Scientist: This site poses a mixed chemical problem. Acidic side chains lie close to a lone arginine, and beside them runs a greasy, aromatic stretch of strands and loops. A binder has to pair the charges without leaving the greasy part uncovered. The target is mammalian ependymin-related protein 1 from a bdelloid rotifer, possibly just one domain of it, and the binder is a nanobody. Both are numbered sequentially along the chain, not by an antibody scheme.

Target sequence: MFIVALLCLVGIAVAQQPHPCTSPPQWEGRIFDSNEKQHDTVRGKISYDATYHRTRIIEDIEVGDDEYVFDILSLFDSGLEFVYDLKAHNCTRRPITEPWRDFGIAQNARSYGEAYIGSSSFPDAGVLITIWGGNFTIPSVNVTLSYISTWTYKGCLPVSRTVYSDTYGNDVLSIYDVTVGISDPNVFIPRRECLTAEEYAMRQALFGTPSKKN

Starting nanobody: DVQLVESGGGLVQPGGSLRLSCAASGRTSYIRAYGWFRQAPGKAREFVVAIVNDVTIKDAVSLEGRFTISRDNAKNTVYLQINSLRPEDTAVYYCASTTRRFSYNIDQPDYYDYWGQGTLVTVSS

Structure prediction before any mutation:
């Protein structure tokens, strides 16, 4: 009697909790991000590359009645970020001083288990996800933020993240149309407008003229 | 694009108060956040306080609530009110601004695209 009950508890204890994971090293996708308190809405496309520590984000930002369209190329190994304003046709170059961090589920995140988006009742009606929560603190101001994030069980693809803050407002991020890999690695080449004349001339001398719309 | 000019620095007594101003000019309608930083001699630049859009952010914990930011959009001006001044508050104070989308990195200098030249605050010992 007692041994059988103990074996049942041990069997249940072997139940598989999901483990923290990181996204695929290379992926592309679209985002929708909003913060009601900040009055902003963002729609964008992301190219993410943890192999070479680089991202490109093309985003359409609505803040109240204003709209901004930016093309942001971040090259962490070079320590440079290029911000191209597609409406004003100018480029800002700025340093990156923070280290690269892989995008993923924090090792200290709490698991809230597995669920389906959509239905598990018949084939291809849903997607199995993992649900995570945690906190992080901005030490300089001692503001603690809580979050919930969801990821596909298979492949650790990002699905959503909500960050809760009375101070900053709630940030709601959806990630969709995710594909693994980088379809065109030229997406990580800076726009001509972001290069000095010397840099552009050096690229032309080394690699030729590959693009007509960069 | 955006120019920032701080003013209001000077010599003050311990326990006193001071208000710094930061006048913004240029493409000011795009400014999403203002921050105040300070740099004491021989020290790294330190976050003081920020305002994001119109949401006031609490000052750095080490400053114990003595620093308050406010914004006057009609004048394109941001203020830093400093109360209960101490000798360790002696520093060059910098105004910074950004047009970037909101980020939780508001205490990081990298979040800010435009910087003033600074104004010196000296607290007598």
């Amino acid at each position: 009697m007692f041994i059988v009950a103990l074996l049942c508890l041990v069997g249940i204890a072997v139940a598989q909790q999901p483990h923290p994971c990181t996204s695929p090293p290379q992926w592309e996708g679209r985002i929708f991000d909003s913060n009601e308190k900040q009055h902003d809405t963002v729609r964008g496309k992301i190219s993410y590359d943890a192999t070479y520590h680089r991202t490109r984000i093309i985003e359409d930002i609505e803040v109240g009645d204003d709209e901004y369209v930016f093309d942001i190329l971040s090259l962490f190994d070079s320590g440079l970020e290029f911000v191209y304003d597609l409406k004003a046709h100018n480029c800002t170059r700025r340093p990156i001083t923070e280290p690269w961090r892989d995008f993923g589920i924090a090792q200290n995140a709490r698991s809230y288990g597995e669920a389906y988006i959509g239905s598990s009742s018949f084939p291809d009606a849903g997607v199995l996800i993992t649900i995570w929560g945690g906190n992080f603190t901005i030490p300089s101001v001692n503001v603690t933020l809580s979050y919930i994030s969801t990821w596909t069980y298979k492949g650790c693809l990002p699905v959503s993240r909500t960050v809760y803050s009375d101070t900053y407002g709630n940030d709601v991020l959806s990630i969709y149309d995710v594909t693994v890999g980088i379809s065109d690695p030229n997406v990580f080449i800076p726009r001509r407008e972001c290069l000095t004349a010397e840099e552009y001339a050096m690229r032309q001398a080394l690699f030729g003229t590959p693009s007509k719309k960069n | 694009d955006v120019q920032l000019v701080e003013s209001g620095g000077g010599l003050v007594q311990p326990g006193g108060s001071l208000r710094l101003s930061c006048a913004a000019s240029g493409r000011t309608s795009y400014i999403r956040a203002y921050g105040w930083f300070r740099q004491a001699p021989g020290k790294a630049r330190e976050f003081v306080v920020a305002i994001v859009n119109d949401v006031t952010i609490k000052d750095a914990v080490s400053l114990e609530g003595r620093f308050t930011i406010s914004r006057d959009n009609a004048k394109n001006t941001v203020y830093l009110q400093i109360n209960s001044l101490r000798p360790e508050d002696t520093a060059v104070y910098y105004c910074a601004s950004t047009t970037r989308r909101f980020s939780y990195n508001i205490d990081q200098p990298d979040y800010y695209d435009y910087w003033g030249q600074g104004t010196l605050v000296t607290v007598s010992s």

Colleague: One caution first: nothing here has been measured at the bench; the structures and the effects on binding are all computed. In the starting model, CDR3 does most of the work. Binder R100 pairs with target E81, R101 with D33 and E59, and D113 with R94, while Y104 lies among F136, L145, V163 and Y168. In CDR1, R32 pairs with D40.

Scientist: Start with CDR3. Does R100→W with R101→F leave the predicted binding affinity intact?

Colleague: No, predicted affinity drops sharply, so the start remains the current lead. The two arginines hold salt bridges to E81, D33 and E59. Tryptophan and phenylalanine carry no charge to answer those acids, which probably matters, but the mutant has no reliable modelled placement, so its new contacts can't be read.

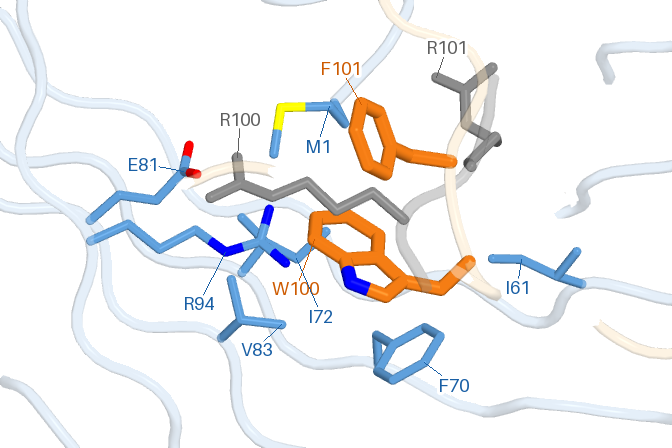
R100→W and R101→F in close-up, old side chains gray, new ones orange and target residues blue, among them F70, E81 and R94. Only one of the repeated predictions is pictured each time, with dashes for its possible hydrogen bonds; some don't hold up in repeat predictions, and the text doesn't count them.

Scientist: Next, S29→G in CDR1 and I57→S in CDR2. If we swap in that mutant, does the binder hold onto the target any differently?

Colleague: Yes, it is predicted to hold on better, and both changes carry forward into the current lead. Residue 29 only grazes Y68 before and after. I57 lies against T167 and Y168, whereas S57 just brushes Y168, so the direct contacts there shrink. The gain shows up elsewhere: Y104 now reaches S165 and hydrogen-bonds to the backbone of G169 and D171. Why these two changes would bring that about, the contacts don't say.

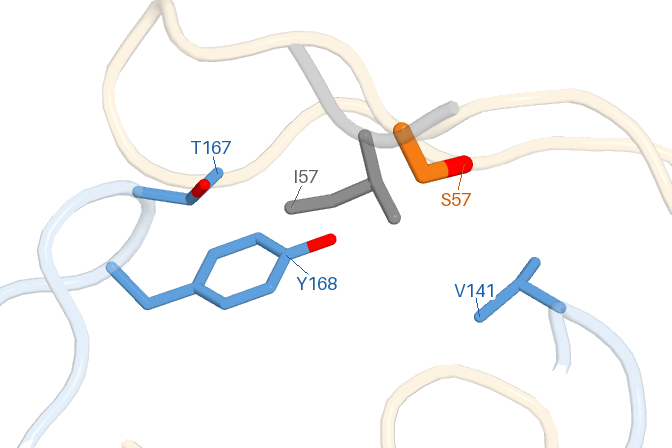
I57→S in close-up, with target residues V141, T167 and Y168.

Scientist: Kindly let me know what you would expect I106→E and Q108→N, both in CDR3, to do to the strength of binding, if anything.

Colleague: Probably strengthen it, by the predictions, and both changes join the current lead. I106 rests against Y168; E106 stays there and adds a hydrogen bond to it. That suits a tyrosine, which offers both a ring and a polar hydroxyl. Residue 108 sits at the edge near E98 either way. The polar gain at 106 may be the reason, though the two changes were never separated.

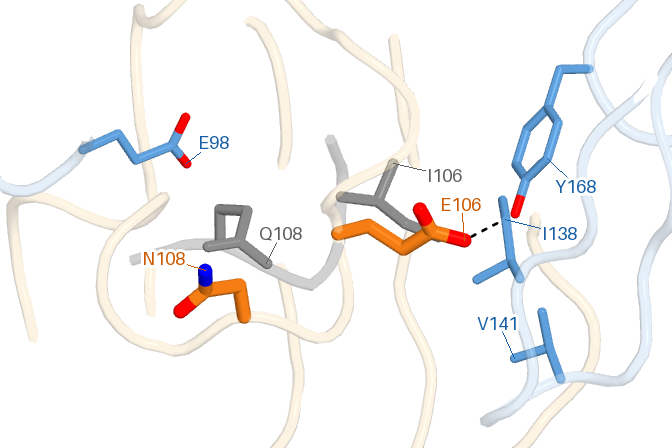
I106→E and Q108→N in close-up, with target residues E98, I138, V141 and Y168.

Scientist: Does Y30→K in CDR1, together with R100→Y in CDR3, leave the predicted affinity intact?

Colleague: No, predicted affinity drops, and the current lead stands. Y30 covers I61, V63, Y68 and F70, but K30 keeps only Y68. R100 pairs with E81 and hydrogen-bonds to the backbone of P95, despite lying near the like-charged R94. Y100 turns to I72 and V83 instead. Greasy contact is gained there, but E81 loses its partner, a likely part of the cost.

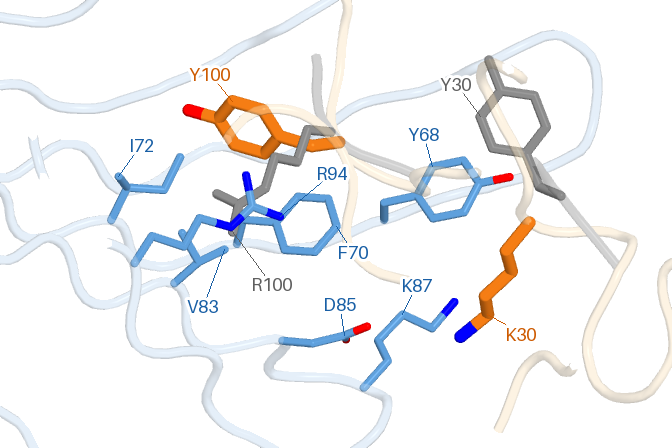
Y30→K and R100→Y in close-up, with target residues Y68, F70, I72, V83 and R94.

Scientist: Now a triple: D59→G at the end of CDR2, with E106→I and D113→W in CDR3. If we swap it in, does the binder hold on any differently?

Colleague: Not really; it is predicted to hold about as well as before, so none of the three is kept. G59, like D59, only skims S140 and V141. I106 still rests on Y168 but gives up the hydrogen bond. D113 has a salt bridge with R94; W113 trades it for broad contact with F70, I72, V83 and R94. An aromatic ring can lie against both greasy side chains and an arginine, so the swap may roughly pay for itself. The whole pose also shifts, which blurs the comparison.

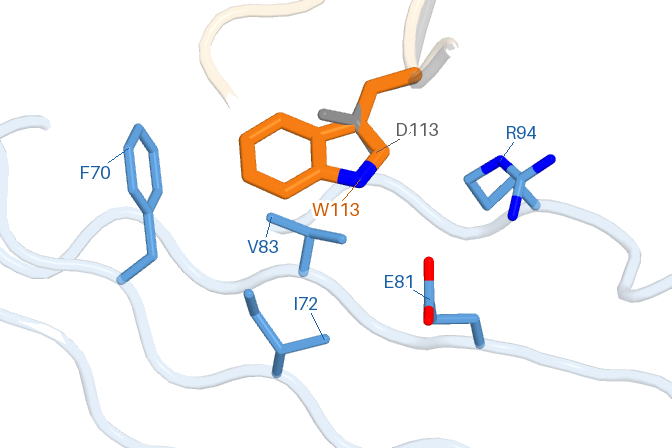
D113→W in close-up, with target residues F70, I72, E81, V83 and R94.

Scientist: What would you expect Y104→V and Y114→D, again in CDR3, to do to the strength of binding?

Colleague: Probably weaken it a great deal, so the current lead is unchanged. Y104 fills a pocket lined by F136, I138, L145, V163 and Y168. V104 is greasy too, but smaller, and it meets only I138. Y114 sits lightly by T92, and D114 has no lasting contact. The emptied pocket is the likelier cause, though the changes came together.

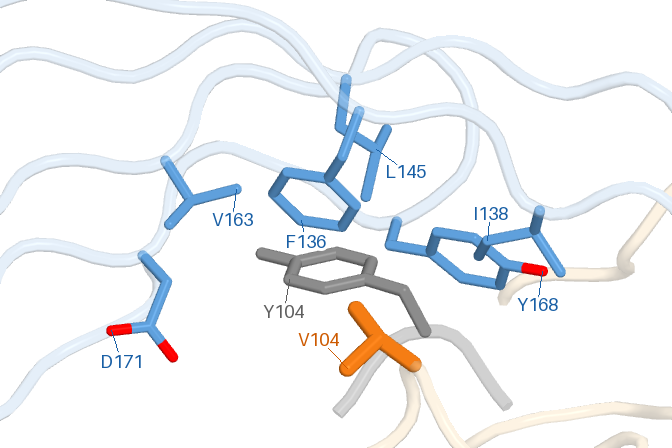
Y104→V in close-up, with target residues F136, I138, L145, V163, Y168 and D171.

Scientist: Does G29→R in CDR1, with N108→Y in CDR3, leave the predicted affinity intact?

Colleague: No, predicted affinity drops sharply, and the current lead stays. Yet R29 gains a salt bridge with D66. In exchange, the hydrogen bond from G29's backbone to Y68 is gone, and Y108 loses even the light touch N108 had on E98. Those small losses don't account for so large a fall. A new salt bridge is no guarantee of a better prediction.

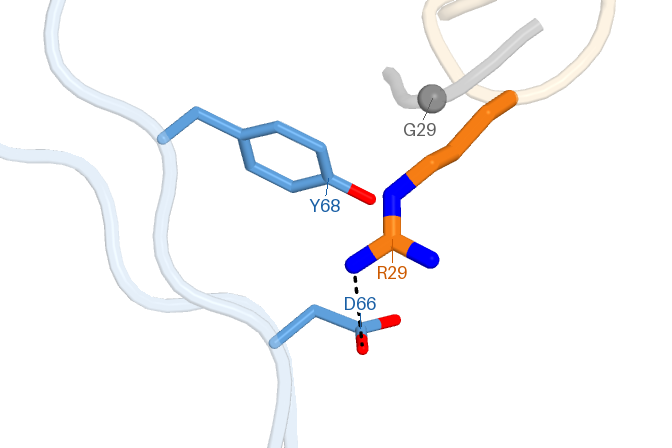
G29→R in close-up, with target residues D66 and Y68.

Scientist: If we swap in G29→N, D59→E and Y104→S, does the binder hold onto the target any differently?

Colleague: Yes, it is predicted to lose much of its hold, so nothing carries forward. The model gives no trustworthy position for the new side chains. What is known is what goes missing: the ring of Y104 in its pocket. Serine is small and polar, a poor stand-in there, which fits the valine result. G29 and D59 have far less contact to lose.

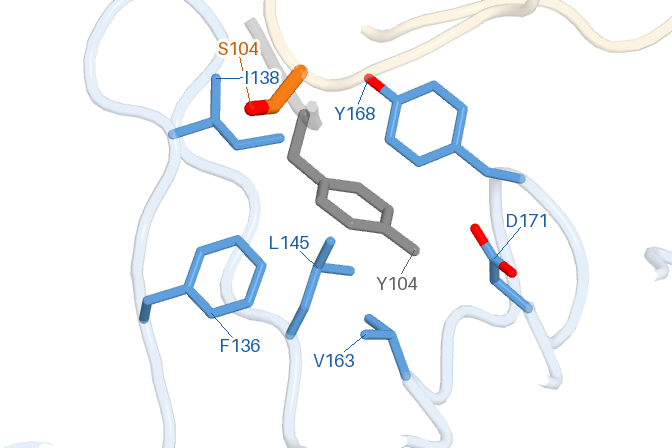
Y104→S in close-up, with target residues F136, I138, L145, V163, Y168 and D171.

Scientist: Let me return to E106→I and D113→W, this time with V52→I in CDR2 and D59 left alone. What do you expect?

Colleague: Probably stronger binding, by the predictions, and all three changes enter the current lead. W113 again spreads over F70, I72, V83 and R94, in place of the salt bridge D113 made. I106 keeps Y168 without the hydrogen bond. The new element is I52, which rests on Y168 where V52 only skimmed Q38. Its extra bulk may help, but the earlier triple also altered D59, so the difference can't be pinned on I52 alone.

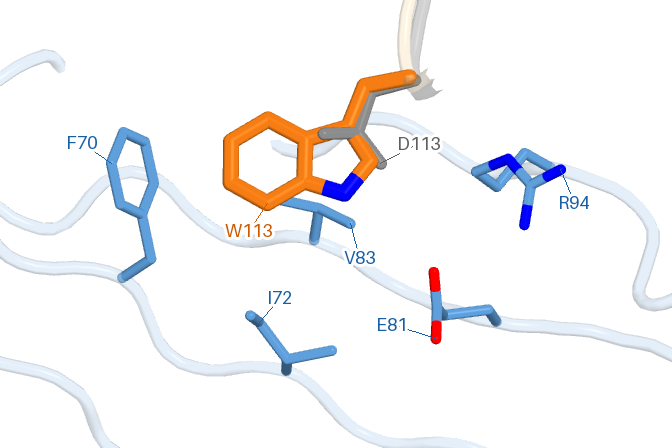
D113→W in close-up, with target residues F70, I72, E81, V83 and R94.

Scientist: Does R32→K in CDR1, with F102→Y and Y114→F in CDR3, leave the predicted affinity intact?

Colleague: No, predicted affinity drops sharply, and the current lead holds its place. K32 keeps the salt bridge with D40, as its positive charge allows. F102 lies against Q38 and Y168, but Y102 has no steady contact, and F114 touches T92 more lightly than Y114 did. The loss at 102 is the plainest candidate, not a proven one.

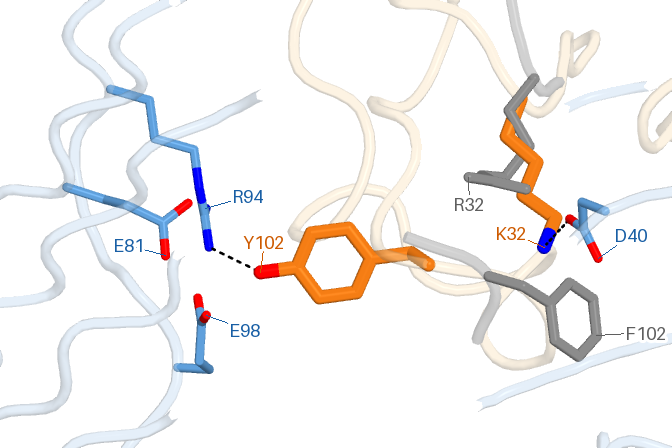
R32→K and F102→Y in close-up, with target residues D40, E81, R94 and E98.

Scientist: If we swap in G29→P and Y30→H, both in CDR1, does the binder hold on any differently?

Colleague: Not really; the prediction is about the same, and neither change is kept. P29 settles against Y68, which G29 merely grazed. H30 keeps both of Y30's neighbours, V63 and Y68. Histidine is also a flat ring, which may be why it passes here.

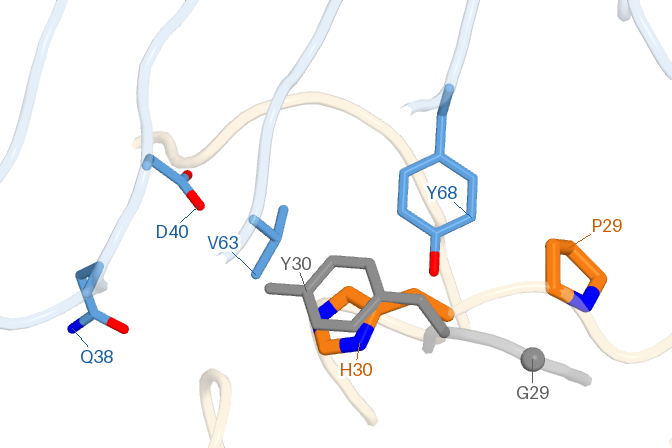
G29→P and Y30→H in close-up, with target residues Q38, D40, V63 and Y68.

Scientist: Kindly let me know what you would expect of G29→V in CDR1 with R101→V and F102→Q in CDR3.

Colleague: Probably weaker binding, so the current lead remains. V29 gains a backbone hydrogen bond to Y68. R101, however, pairs with D33 and E59, and V101 touches nothing steadily. Q102 leaves Q38 and Y168 and only nears D171. The salt bridge from R100 to E81 disappears as well. Uncharged valine leaves two acids unpaired, a probable share of the loss.

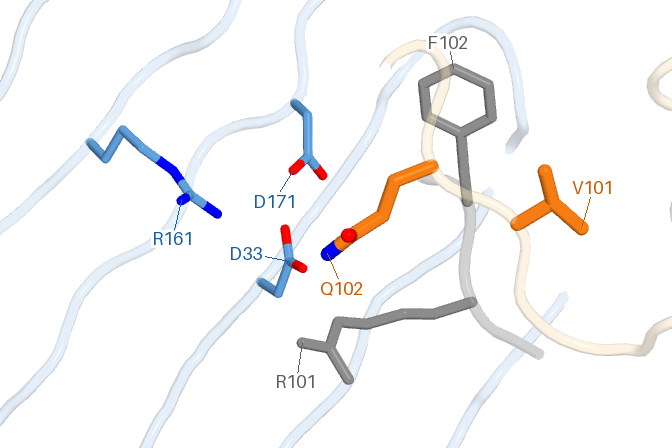
R101→V and F102→Q in close-up, with target residues D33, R161 and D171.

Scientist: Does the CDR2 pair V55→H and D59→V leave the predicted affinity intact?

Colleague: No, predicted affinity drops sharply, and neither change is kept. V55 nestles against T167 and Y168; H55 is left with a faint contact to K37. V59 sits as loosely by V141 as D59 did. Y104 also loses its hydrogen bond to the backbone of D171. Replacing a small greasy side chain with a more polar one may be what hurts.

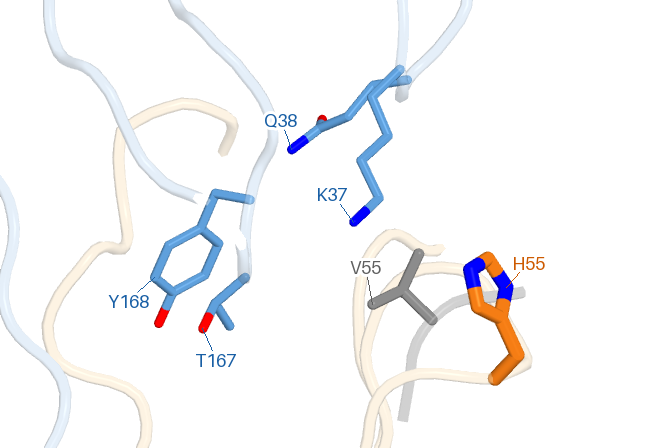
V55→H in close-up, with target residues K37, Q38, T167 and Y168.

Scientist: And I52→V with W113→H: does that mutant hold on any differently?

Colleague: Yes, it is predicted to lose hold, so the current lead keeps both residues. V52 still reaches Y168. H113 keeps R94 but lets go of F70, I72 and V83, probably because its ring is smaller and more polar than tryptophan's.

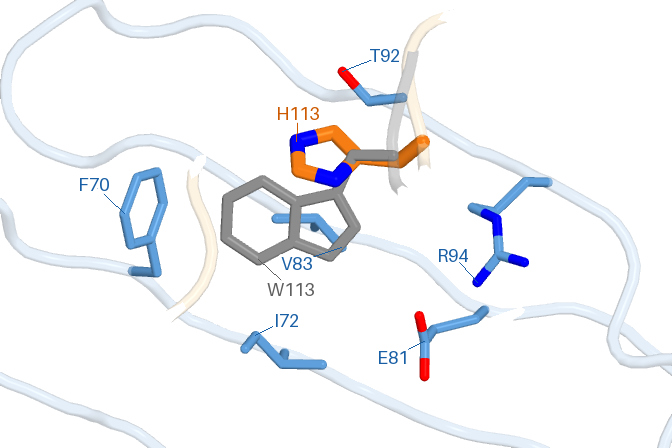
W113→H in close-up, with target residues F70, I72, E81, V83, T92 and R94.

Scientist: What would you expect N53→A in CDR2 and I106→T in CDR3 to do to the strength of binding?

Colleague: Probably weaken it greatly; the current lead stands. N53 hydrogen-bonds to Q38, which alanine's side chain cannot do. I106 rests on Y168, while T106 has no steady contact. Both losses are plausible causes, and the mutant can't divide the blame.

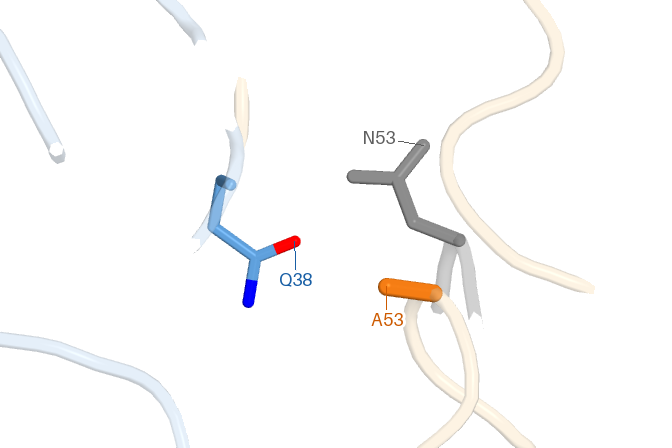
N53→A in close-up, with target residue Q38.

Scientist: Last one: does Y30→F, with D59→T and T99→I, leave the predicted affinity intact?

Colleague: No, predicted affinity drops sharply, and none of the three is kept. F30 keeps Y68 and gains F70 but loses V63. T59 still only skims S140 and V141, and I99 loses the contact T99 had with F70. The pose shifts too, costing N53 its hydrogen bond to Q38. The contacts don't single out a culprit.

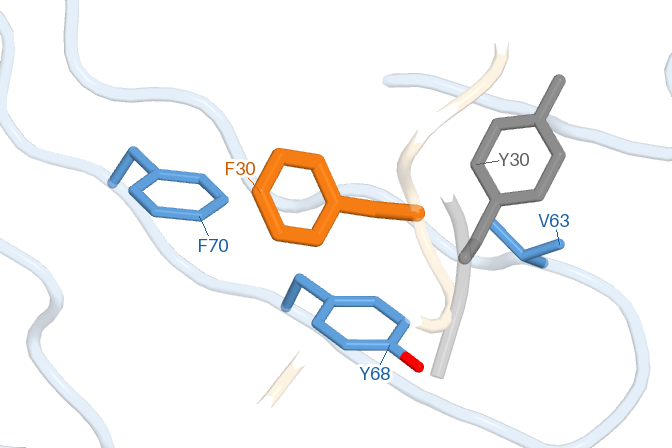
Y30→F in close-up, with target residues V63, Y68 and F70.

Scientist: So where does that leave the overall best?

Colleague: With the mutant that brought in I52 and W113. Against the start it carries S29→G, V52→I, I57→S, Q108→N and D113→W, with residue 106 back to isoleucine. It is predicted to bind far better than the start.

Final nanobody: DVQLVESGGGLVQPGGSLRLSCAASGRTGYIRAYGWFRQAPGKAREFVVAIINDVTSKDAVSLEGRFTISRDNAKNTVYLQINSLRPEDTAVYYCASTTRRFSYNIDNPDYYWYWGQGTLVTVSS

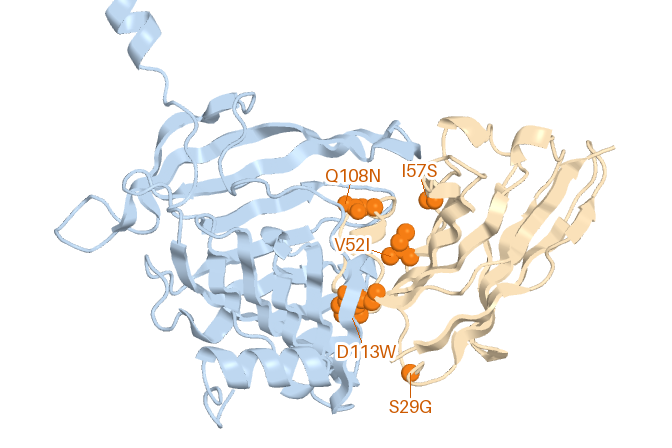
The whole final complex, target pale blue and binder pale orange, with side chains that differ from the start as orange spheres.

Scientist: What does this target want from a binder, then?

Colleague: The predictions favor positive charge at 100 and 101, facing E81, D33 and E59; every uncharged replacement tried there came out worse, though always in company. At 104 they favor a large aromatic side chain, since both valine and serine went with steep losses. At 113, tryptophan suits the mix of F70, I72, V83 and R94. It appears in the best design, although it only broke even in another combination, and histidine covers less.

Around Y168, keep the greasy side chains at 52, 55 and 102. Position 106 tolerates isoleucine or glutamate, but threonine loses touch. N53 is worth keeping for Q38, and a positive charge at 32 for D40, with arginine the safer choice.

What to avoid is stripping charge from the arginines, shrinking Y104, or chasing a new salt bridge at the rim, as R29 did. D59 makes little contact, yet no replacement there came out ahead, so leave it alone. Most of these lessons rest on changes made together, so treat them as leads for single-change tests, not settled rules.